Designing a minibinder against an Acinetobacter PAAR domain-containing protein

A histidine, able both to hydrogen-bond and to lie flat against a neighboring side chain, sits among the loops that form the binding site on this PAAR domain-containing protein from Acinetobacter. The binder is a 90-residue miniprotein that meets those loops with its fourth strand and second helix. All structures here are predictions, and every verdict on binding is computed from them rather than measured.

Target sequence: MAKAFAVHHSMTDHGGVIPATQMKATQMGIPFLVAGDGYFCARCSQWSTIIKSHDHVIFDGKAVAYVGDKLSCGATILPKQVHVVGESGGSS

Starting design: GEELEEENNPVKRRIRLRSPSVGLDATIVFDNNGKVDIHITEIRKGSRSLRRVIRRLIRRLLRRARRSRRLRRLIRKARRIFDDIVDNLQ

Here is the predicted structure of the unmutated complex.
Amino acid sequence: MAKAFAVHHSMTDHGGVIPATQMKATQMGIPFLVAGDGYFCARCSQWSTIIKSHDHVIFDGKAVAYVGDKLSCGATILPKQVHVVGESGGSS
Amino acid sequence: GEELEEENNPVKRRIRLRSPSVGLDATIVFDNNGKVDIHITEIRKGSRSLRRVIRRLIRRLLRRARRSRRLRRLIRKARRIFDDIVDNLQ
């Protein structure tokens, strides 16, 4: 069973949120994260980027990021939270 | 609108799967070592027909490769990767 793909605005366990840089490949209108996507981690006081774990699925030349992948500061990508108020569009 | 486009050379094989109606544009890349990579240009949200389209295209590839057990094995590996991708879109 494959790990879940990480998507635009997935959170980290350091309290951060990661914006996607590629917009060509989307899932339900939400872009996938790729290795090299990052954010400034306030807990670690440094810029932090996703480190690839696998490279057999490639979006626009970069390996897709998965939930559970690490960032350069040591943070871990968490599943994106969804609002469960009665619909499939829970990331609004 | 389903299309298969192949680029075959002695070193590497690339097979492009396109279906504009379900928003699929992806390329299977086989290298000399039997590694299978999927390069996605476009893949739209979890159409139930996306899985059917991919399966239909994979069956066509397997028929084209009926004389090569090695190529059929690589195509089946690509099918498993596509199944994982589609599961992540659902």

Each trial changes the binder and is compared with the running best, which at first is the starting design.

Trial 1. What does threonine in place of Asp37 do on the fourth strand? Result: The modelled interface improves, and this design becomes the running best. The aspartate lies near the target's Asp55, pairing two negative charges. Threonine is neutral and rests against the target's His56 and Ile58, so it probably both relieves repulsion and adds packing.

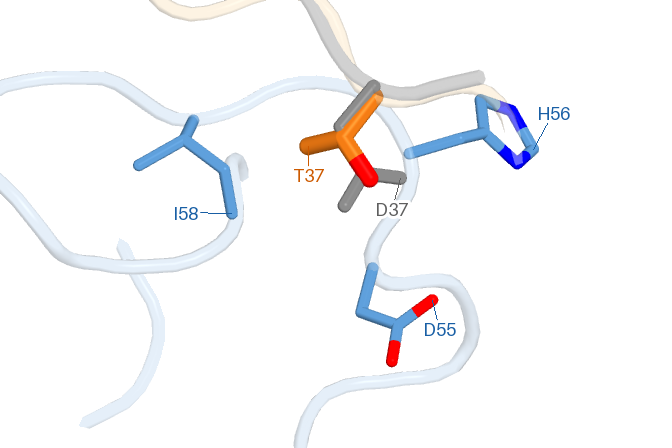
Threonine in place of Asp37 near the target's Asp55, His56 and Ile58, with the old side chain gray, the new one orange and target residues blue. Only one of the repeated predictions is pictured each time, with dashes for its possible hydrogen bonds; a bond that most other predictions lack is treated as absent in the text.

Trial 2. How does the strand take asparagine in place of Thr37, threonine in place of Ile38 and tyrosine in place of His39? Result: Predicted affinity falls sharply. The original trio lines the target's His56 and Ile58, with Ile38 hydrogen-bonding to both, backbone to backbone. The variant cannot be placed reliably, and no single change can be blamed.

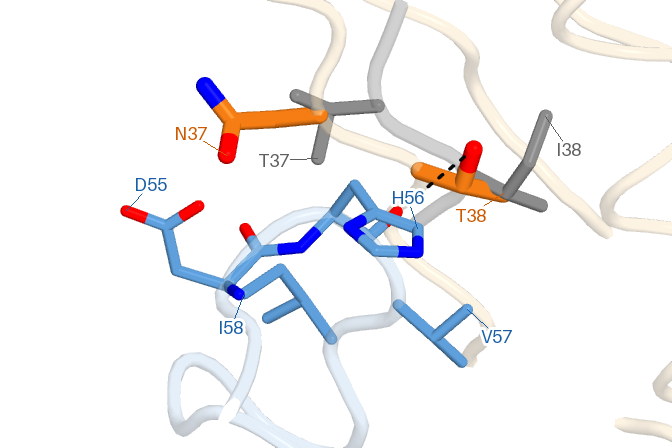
Asparagine in place of Thr37 and threonine in place of Ile38, with target residues Asp55 to Ile58.

Trial 3. What about arginine in place of Lys35, alanine in place of Val36 and aspartate in place of Glu42, all on the same strand? Result: The calculation disfavors the set. Lys35 forms a salt bridge with the target's Asp55, while Val36 and Glu42 only graze its His56 and Thr26. Every charge is preserved, yet the binding position becomes uncertain, and the contacts do not say why.

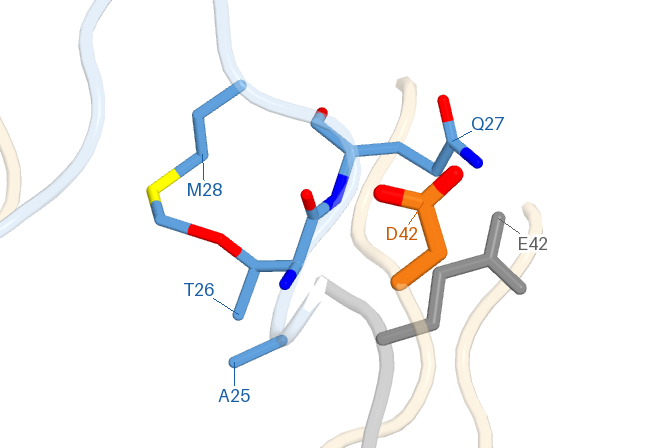
Aspartate in place of Glu42, laid onto the earlier design's pose, with target residues Ala25 to Met28.

Trial 4. How does glutamine in place of His39 fare alone? Result: The variant is expected to be a weaker binder. His39 lies against the target's Ile58, and a flexible amide may cover that hydrophobic side chain less well than a flat ring. This is tentative, since the variant has no dependable pose.

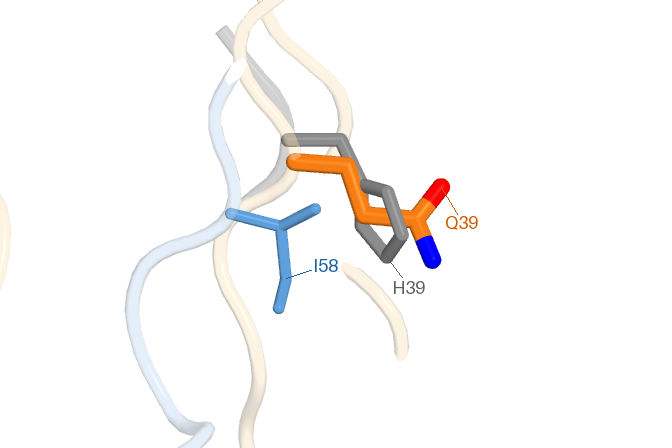
Glutamine in place of His39, with the target's Ile58.

Trial 5. What happens on the second helix with tyrosine in place of Ile81? Result: The change is predicted to be tolerated, with no real gain, so Ile81 stays. Both side chains lean on the target's His56, which suggests that a branched hydrocarbon and an aromatic ring serve about equally here.

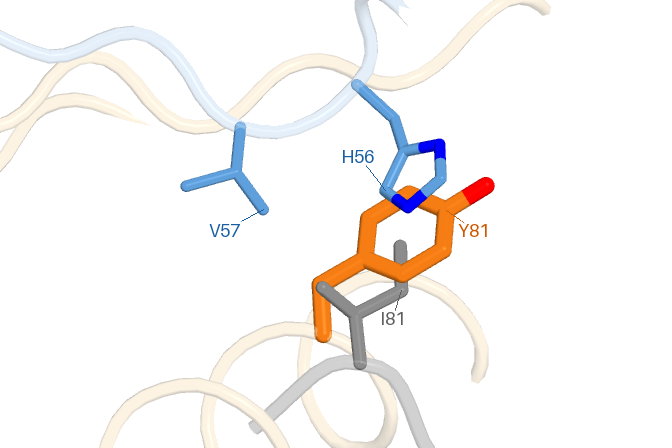
Tyrosine in place of Ile81, with the target's His56 and Val57.

Trial 6. What follows from tyrosine in place of His39, glycine in place of Asn88 and isoleucine in place of Leu89? Result: The modelled interface deteriorates. In the running best, His39 meets the target's Ile58, Leu89 covers its Met28 and Phe32, and the Asn88 side chain hydrogen-bonds to its backbone at Lys3 and Phe5. Glycine cannot make those bonds and tends to loosen helices, but with three changes and an uncertain pose it is only a suspect.

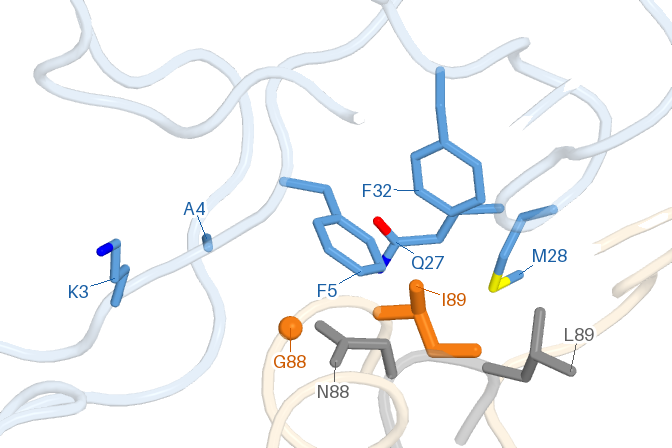
Glycine in place of Asn88 and isoleucine in place of Leu89, near the target's Lys3, Phe5, Met28 and Phe32.

Trial 7. What comes of glutamate in place of Asp84, on the helix? Result: Predicted affinity rises, and Glu84 joins Thr37 in the running best. Aspartate rests only on the target's Ala2. Glutamate hydrogen-bonds to the target's His56 and Tyr66 and lies against Phe5 and Tyr66. The charge is the same, so the extra carbon's reach is the likely reason.

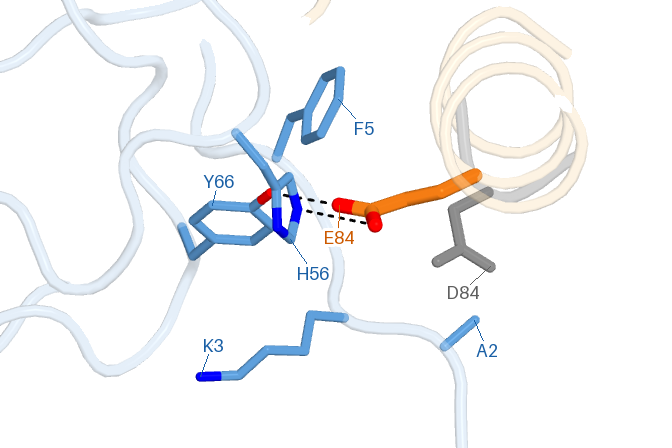
Glutamate in place of Asp84, with the target's Ala2, Phe5, His56 and Tyr66.

Trial 8. How does the strand respond to methionine in place of Lys35? Result: The change is predicted to be damaging. The salt bridge to the target's Asp55 disappears, and methionine finds no lasting partner. The two side chains are similar in length, so the charge appears to matter, although trial 3 leaves open whether arginine could supply it.

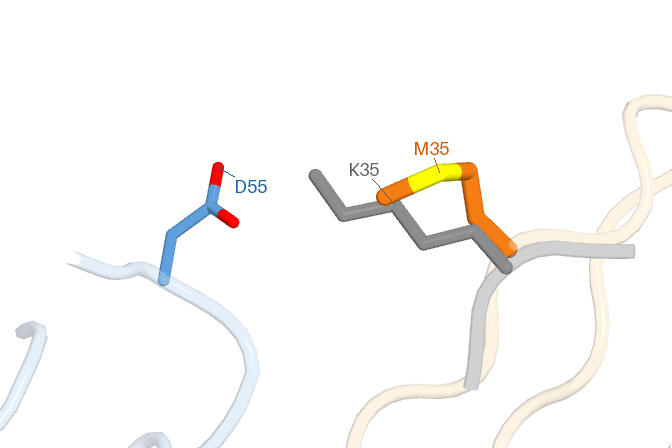
Methionine in place of Lys35, with the target's Asp55.

Trial 9. What does threonine in place of Ile38 do by itself? Result: It is disfavored by the calculation. The backbone hydrogen bonds to the target's His56 and Ile58 survive, but the binder's neighboring Thr37 loses touch with Ile58. Threonine is smaller and more polar than isoleucine, and may seat the strand less well.

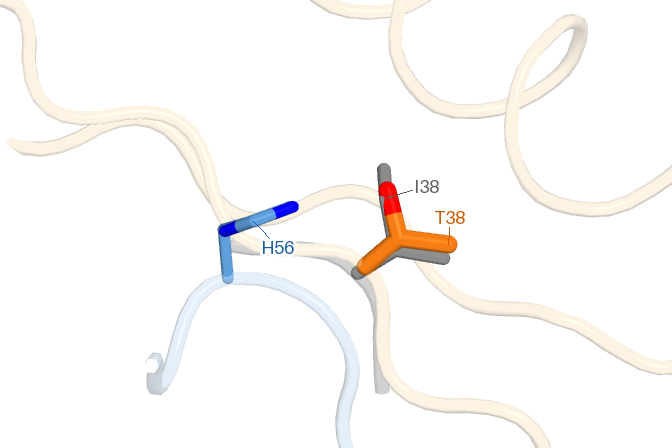
Threonine in place of Ile38, with the target's His56.

Trial 10. How does the helix fare with tyrosine in place of Glu84? Result: The design is expected to be a much weaker binder. Glutamate hydrogen-bonds to the target's His56 and Tyr66, and a bulky, neutral ring probably cannot do the same job in that space. The prediction offers no trustworthy pose for checking this.

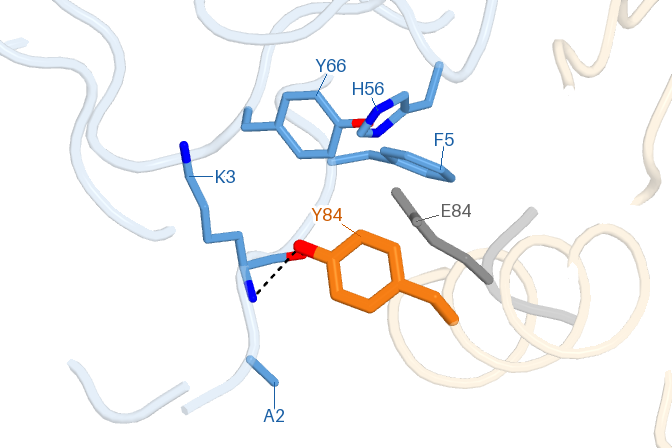
Tyrosine in place of Glu84, with the target's Phe5, His56 and Tyr66.

Trial 11. What about isoleucine in place of Glu84? Result: Predicted affinity falls. Isoleucine cannot form the hydrogen bonds to the target's His56 and Tyr66, and merely brushes its Lys3 and Phe5. Despite the aromatic surroundings, this position seems to need a polar tip on a long, slim side chain.

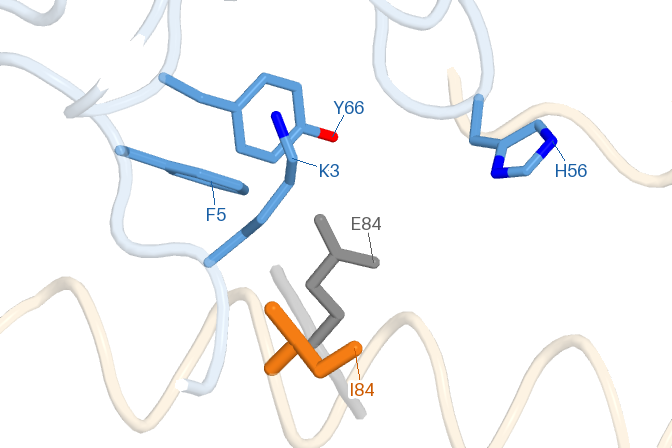
Isoleucine in place of Glu84, with the target's Lys3, Phe5, His56 and Tyr66.

Trial 12. What is the effect of aspartate in place of Ile81, on the helix? Result: The modelled interface deteriorates severely, and no reliable binding position emerges. Isoleucine and tyrosine each offer the target's His56 a sizeable nonpolar surface. Short, charged aspartate offers little, and may be costly to shield from water.

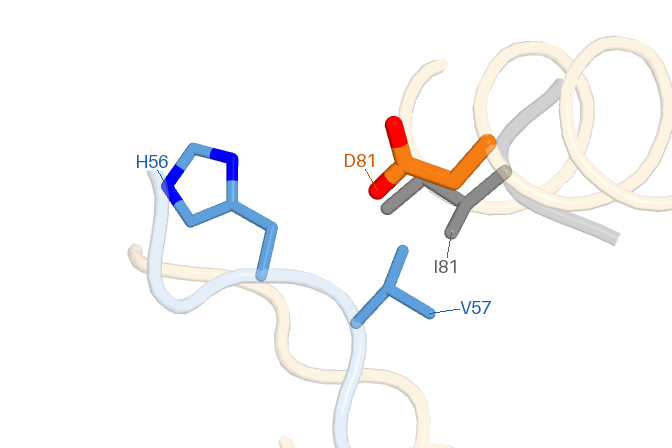
Aspartate in place of Ile81, with the target's His56 and Val57.

Trial 13. What happens with glutamate in place of Asn8 on the first strand, asparagine in place of Arg67 in a loop, and aspartate in place of Asn88? Result: The calculation strongly disfavors the combination. Positions 8 and 67 make no stable target contact before or after. Asp88 keeps a hydrogen bond to the target's Lys3 backbone but loses those to Phe5 and Gln27, and the binder's Glu84 loses its bond to Tyr66. Aspartate lacks asparagine's hydrogen-bond donor, a plausible cause, though the distant changes could contribute.

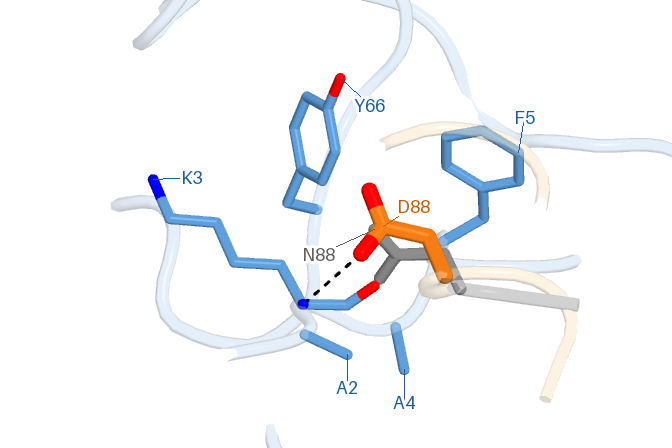
Aspartate in place of Asn88, with the old binder laid onto the new pose, near the target's Lys3, Ala4, Phe5 and Tyr66.

Trial 14. How do leucine in place of Ile38, alanine in place of Ile85 and tyrosine in place of the terminal Gln90 work together? Result: They are predicted to be damaging. Leu38 keeps its backbone pairing, but small Ala85 gives up contact with the target's Val57, and the backbone hydrogen bond to the target's Gln27 passes from position 90 to Leu89. The binder also loses Thr37's contact with Ile58, Glu84's bond to Tyr66 and Asn88's bond to Phe5. The loosening is widespread and cannot be traced to one change.

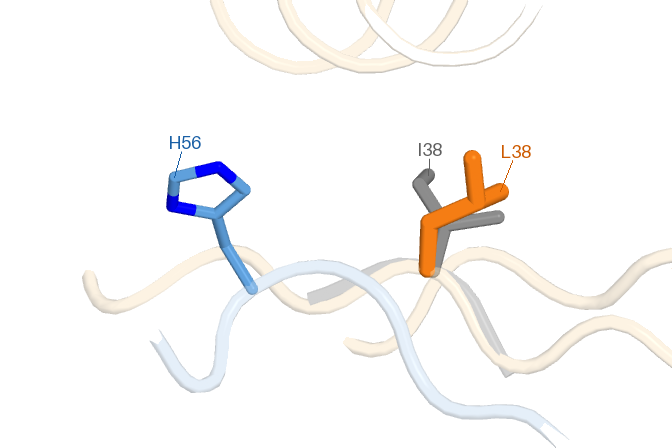
Leucine in place of Ile38, with the target's His56.

Trial 15. What of threonine in place of Ile38, arginine in place of His39 and alanine in place of Ile85? Result: Predicted affinity falls steeply, and the pose becomes unreliable. The original residues engage the target's His56, Val57 and Ile58 from both strand and helix. Thr38 alone costs less in trial 9, so the other changes probably add to the loss, in unknown shares.

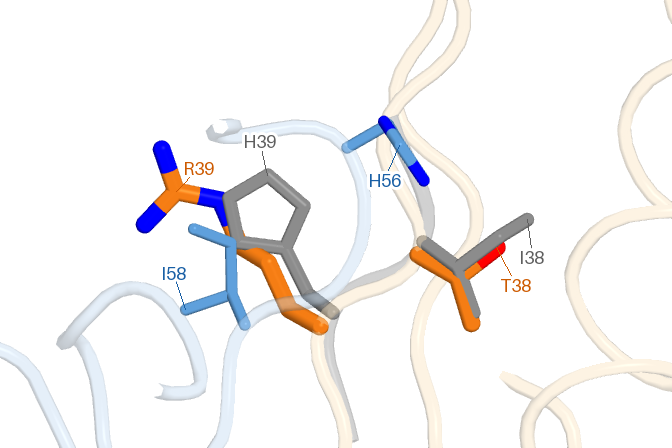
Threonine in place of Ile38 and arginine in place of His39, with the target's His56 and Ile58.

Trial 16. What does leucine in place of Ile40 do on the strand? Result: A weaker binder is expected. Leucine keeps the backbone bond to the target's Ile58 and the contact with Phe59, and even reaches Val57, but the binder's Glu84 loses its bond to Tyr66. Branching farther from the backbone suits a strand less well and may nudge the fit.

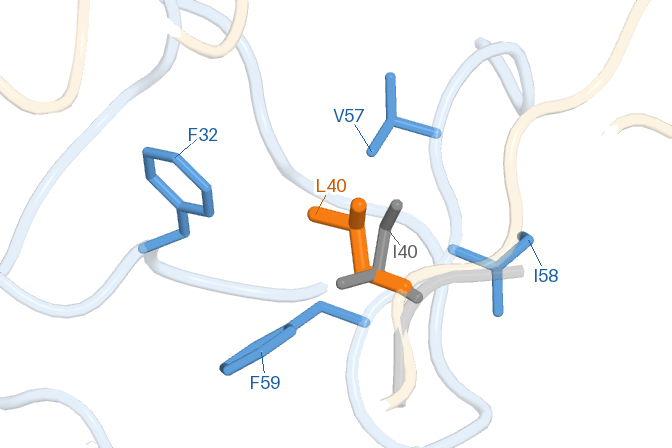
Leucine in place of Ile40, with the target's Phe32, Val57, Ile58 and Phe59.

Trial 17. How about leucine in place of Val36, phenylalanine in place of Ile40 and, in the following loop, lysine in place of Arg44? Result: The set is predicted to be highly damaging. Val36 and Arg44 scarcely meet the target, whereas Ile40 sits against its Phe59. Crowding by the larger ring is a reasonable guess, but the change is not isolated and the pose is in doubt.

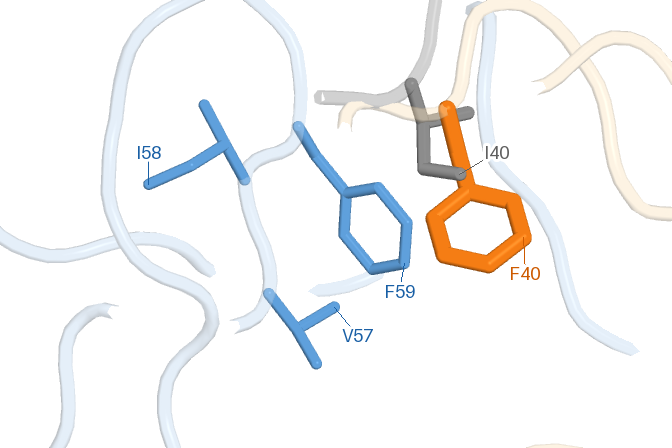
Phenylalanine in place of Ile40, with the target's Val57, Ile58 and Phe59.

Trial 18. What happens at the end of the helix with valine in place of Leu89? Result: The change is predicted to be advantageous and enters the running best. Both residues rest on the target's Phe32, so the contacts do not explain the gain. A smaller side chain may simply fit more easily.

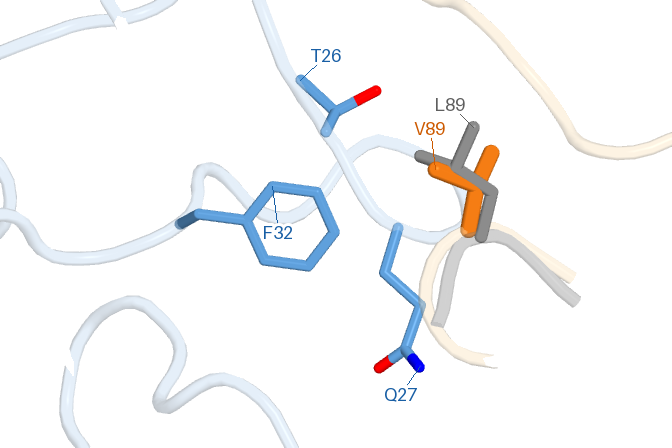
Valine in place of Leu89, with the target's Thr26, Gln27 and Phe32.

Trial 19. What comes of valine in place of Ile40, alanine in place of Arg44 and alanine in place of Val89? Result: The calculation favors the set, and all three are kept. Val40 preserves the backbone bond to the target's Ile58 and the contact with Phe59. Ala44, like the arginine, stays at the fringe near the target's Thr26. Ala89 only skims the target's Phe32, which the binder's Asn88 now lies against. Smaller side chains may let the surfaces settle together, but none can be credited alone.

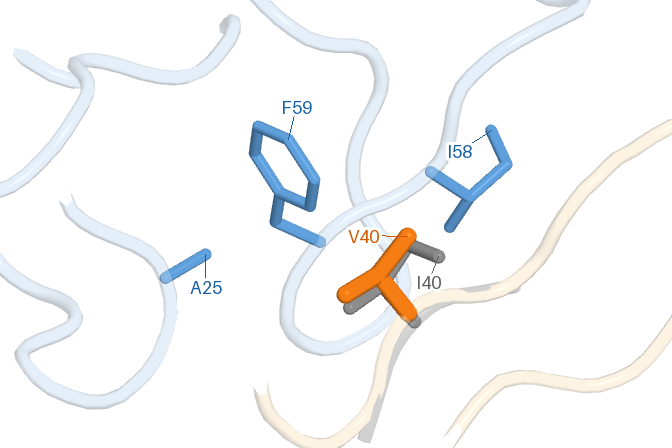
Valine in place of Ile40, with the target's Ala25, Ile58 and Phe59.

The design from trial 19 is the best overall and is expected to bind far more strongly than the start. Its predicted interface is confident, and it carries Thr37, Val40, Ala44, Glu84 and Ala89.

Final design: GEELEEENNPVKRRIRLRSPSVGLDATIVFDNNGKVTIHVTEIAKGSRSLRRVIRRLIRRLLRRARRSRRLRRLIRKARRIFDEIVDNAQ

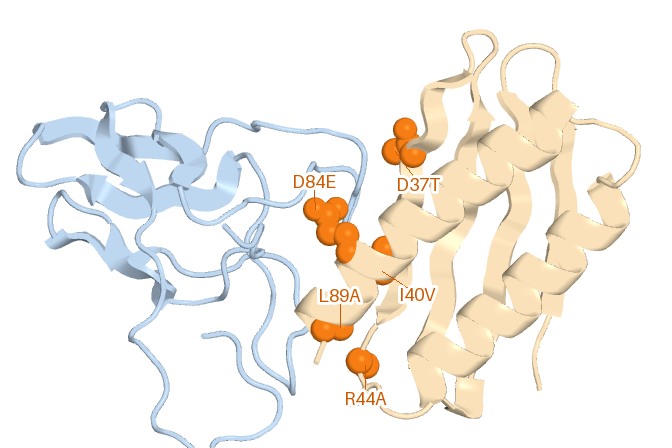
The final complex, with the target pale blue, the binder pale orange and side chains that differ from the start as orange spheres.

What does this target want from a binder? The predictions favor a strand that pairs backbone to backbone with the target's His56 and Ile58 through positions 38 and 40, and with its Lys24 and Thr26 through Ile43. Along that strand they prefer lysine at 35 opposite the target's Asp55, neutral threonine at 37, isoleucine at 38, histidine at 39, and valine or isoleucine at 40.

On the helix, they favor a sizeable nonpolar surface at 81, glutamate at 84 to reach the target's His56 and Tyr66, and a small residue at 89. Ile85, against the target's Phe5 and Val57, and Asn88, bonded to its backbone, also look worth keeping, though they are changed only in combinations. The predictions argue against aspartate at 37 or 81, losing the charge at 35, threonine at 38, glutamine at 39, leucine or probably anything bulkier at 40, and tyrosine or isoleucine at 84.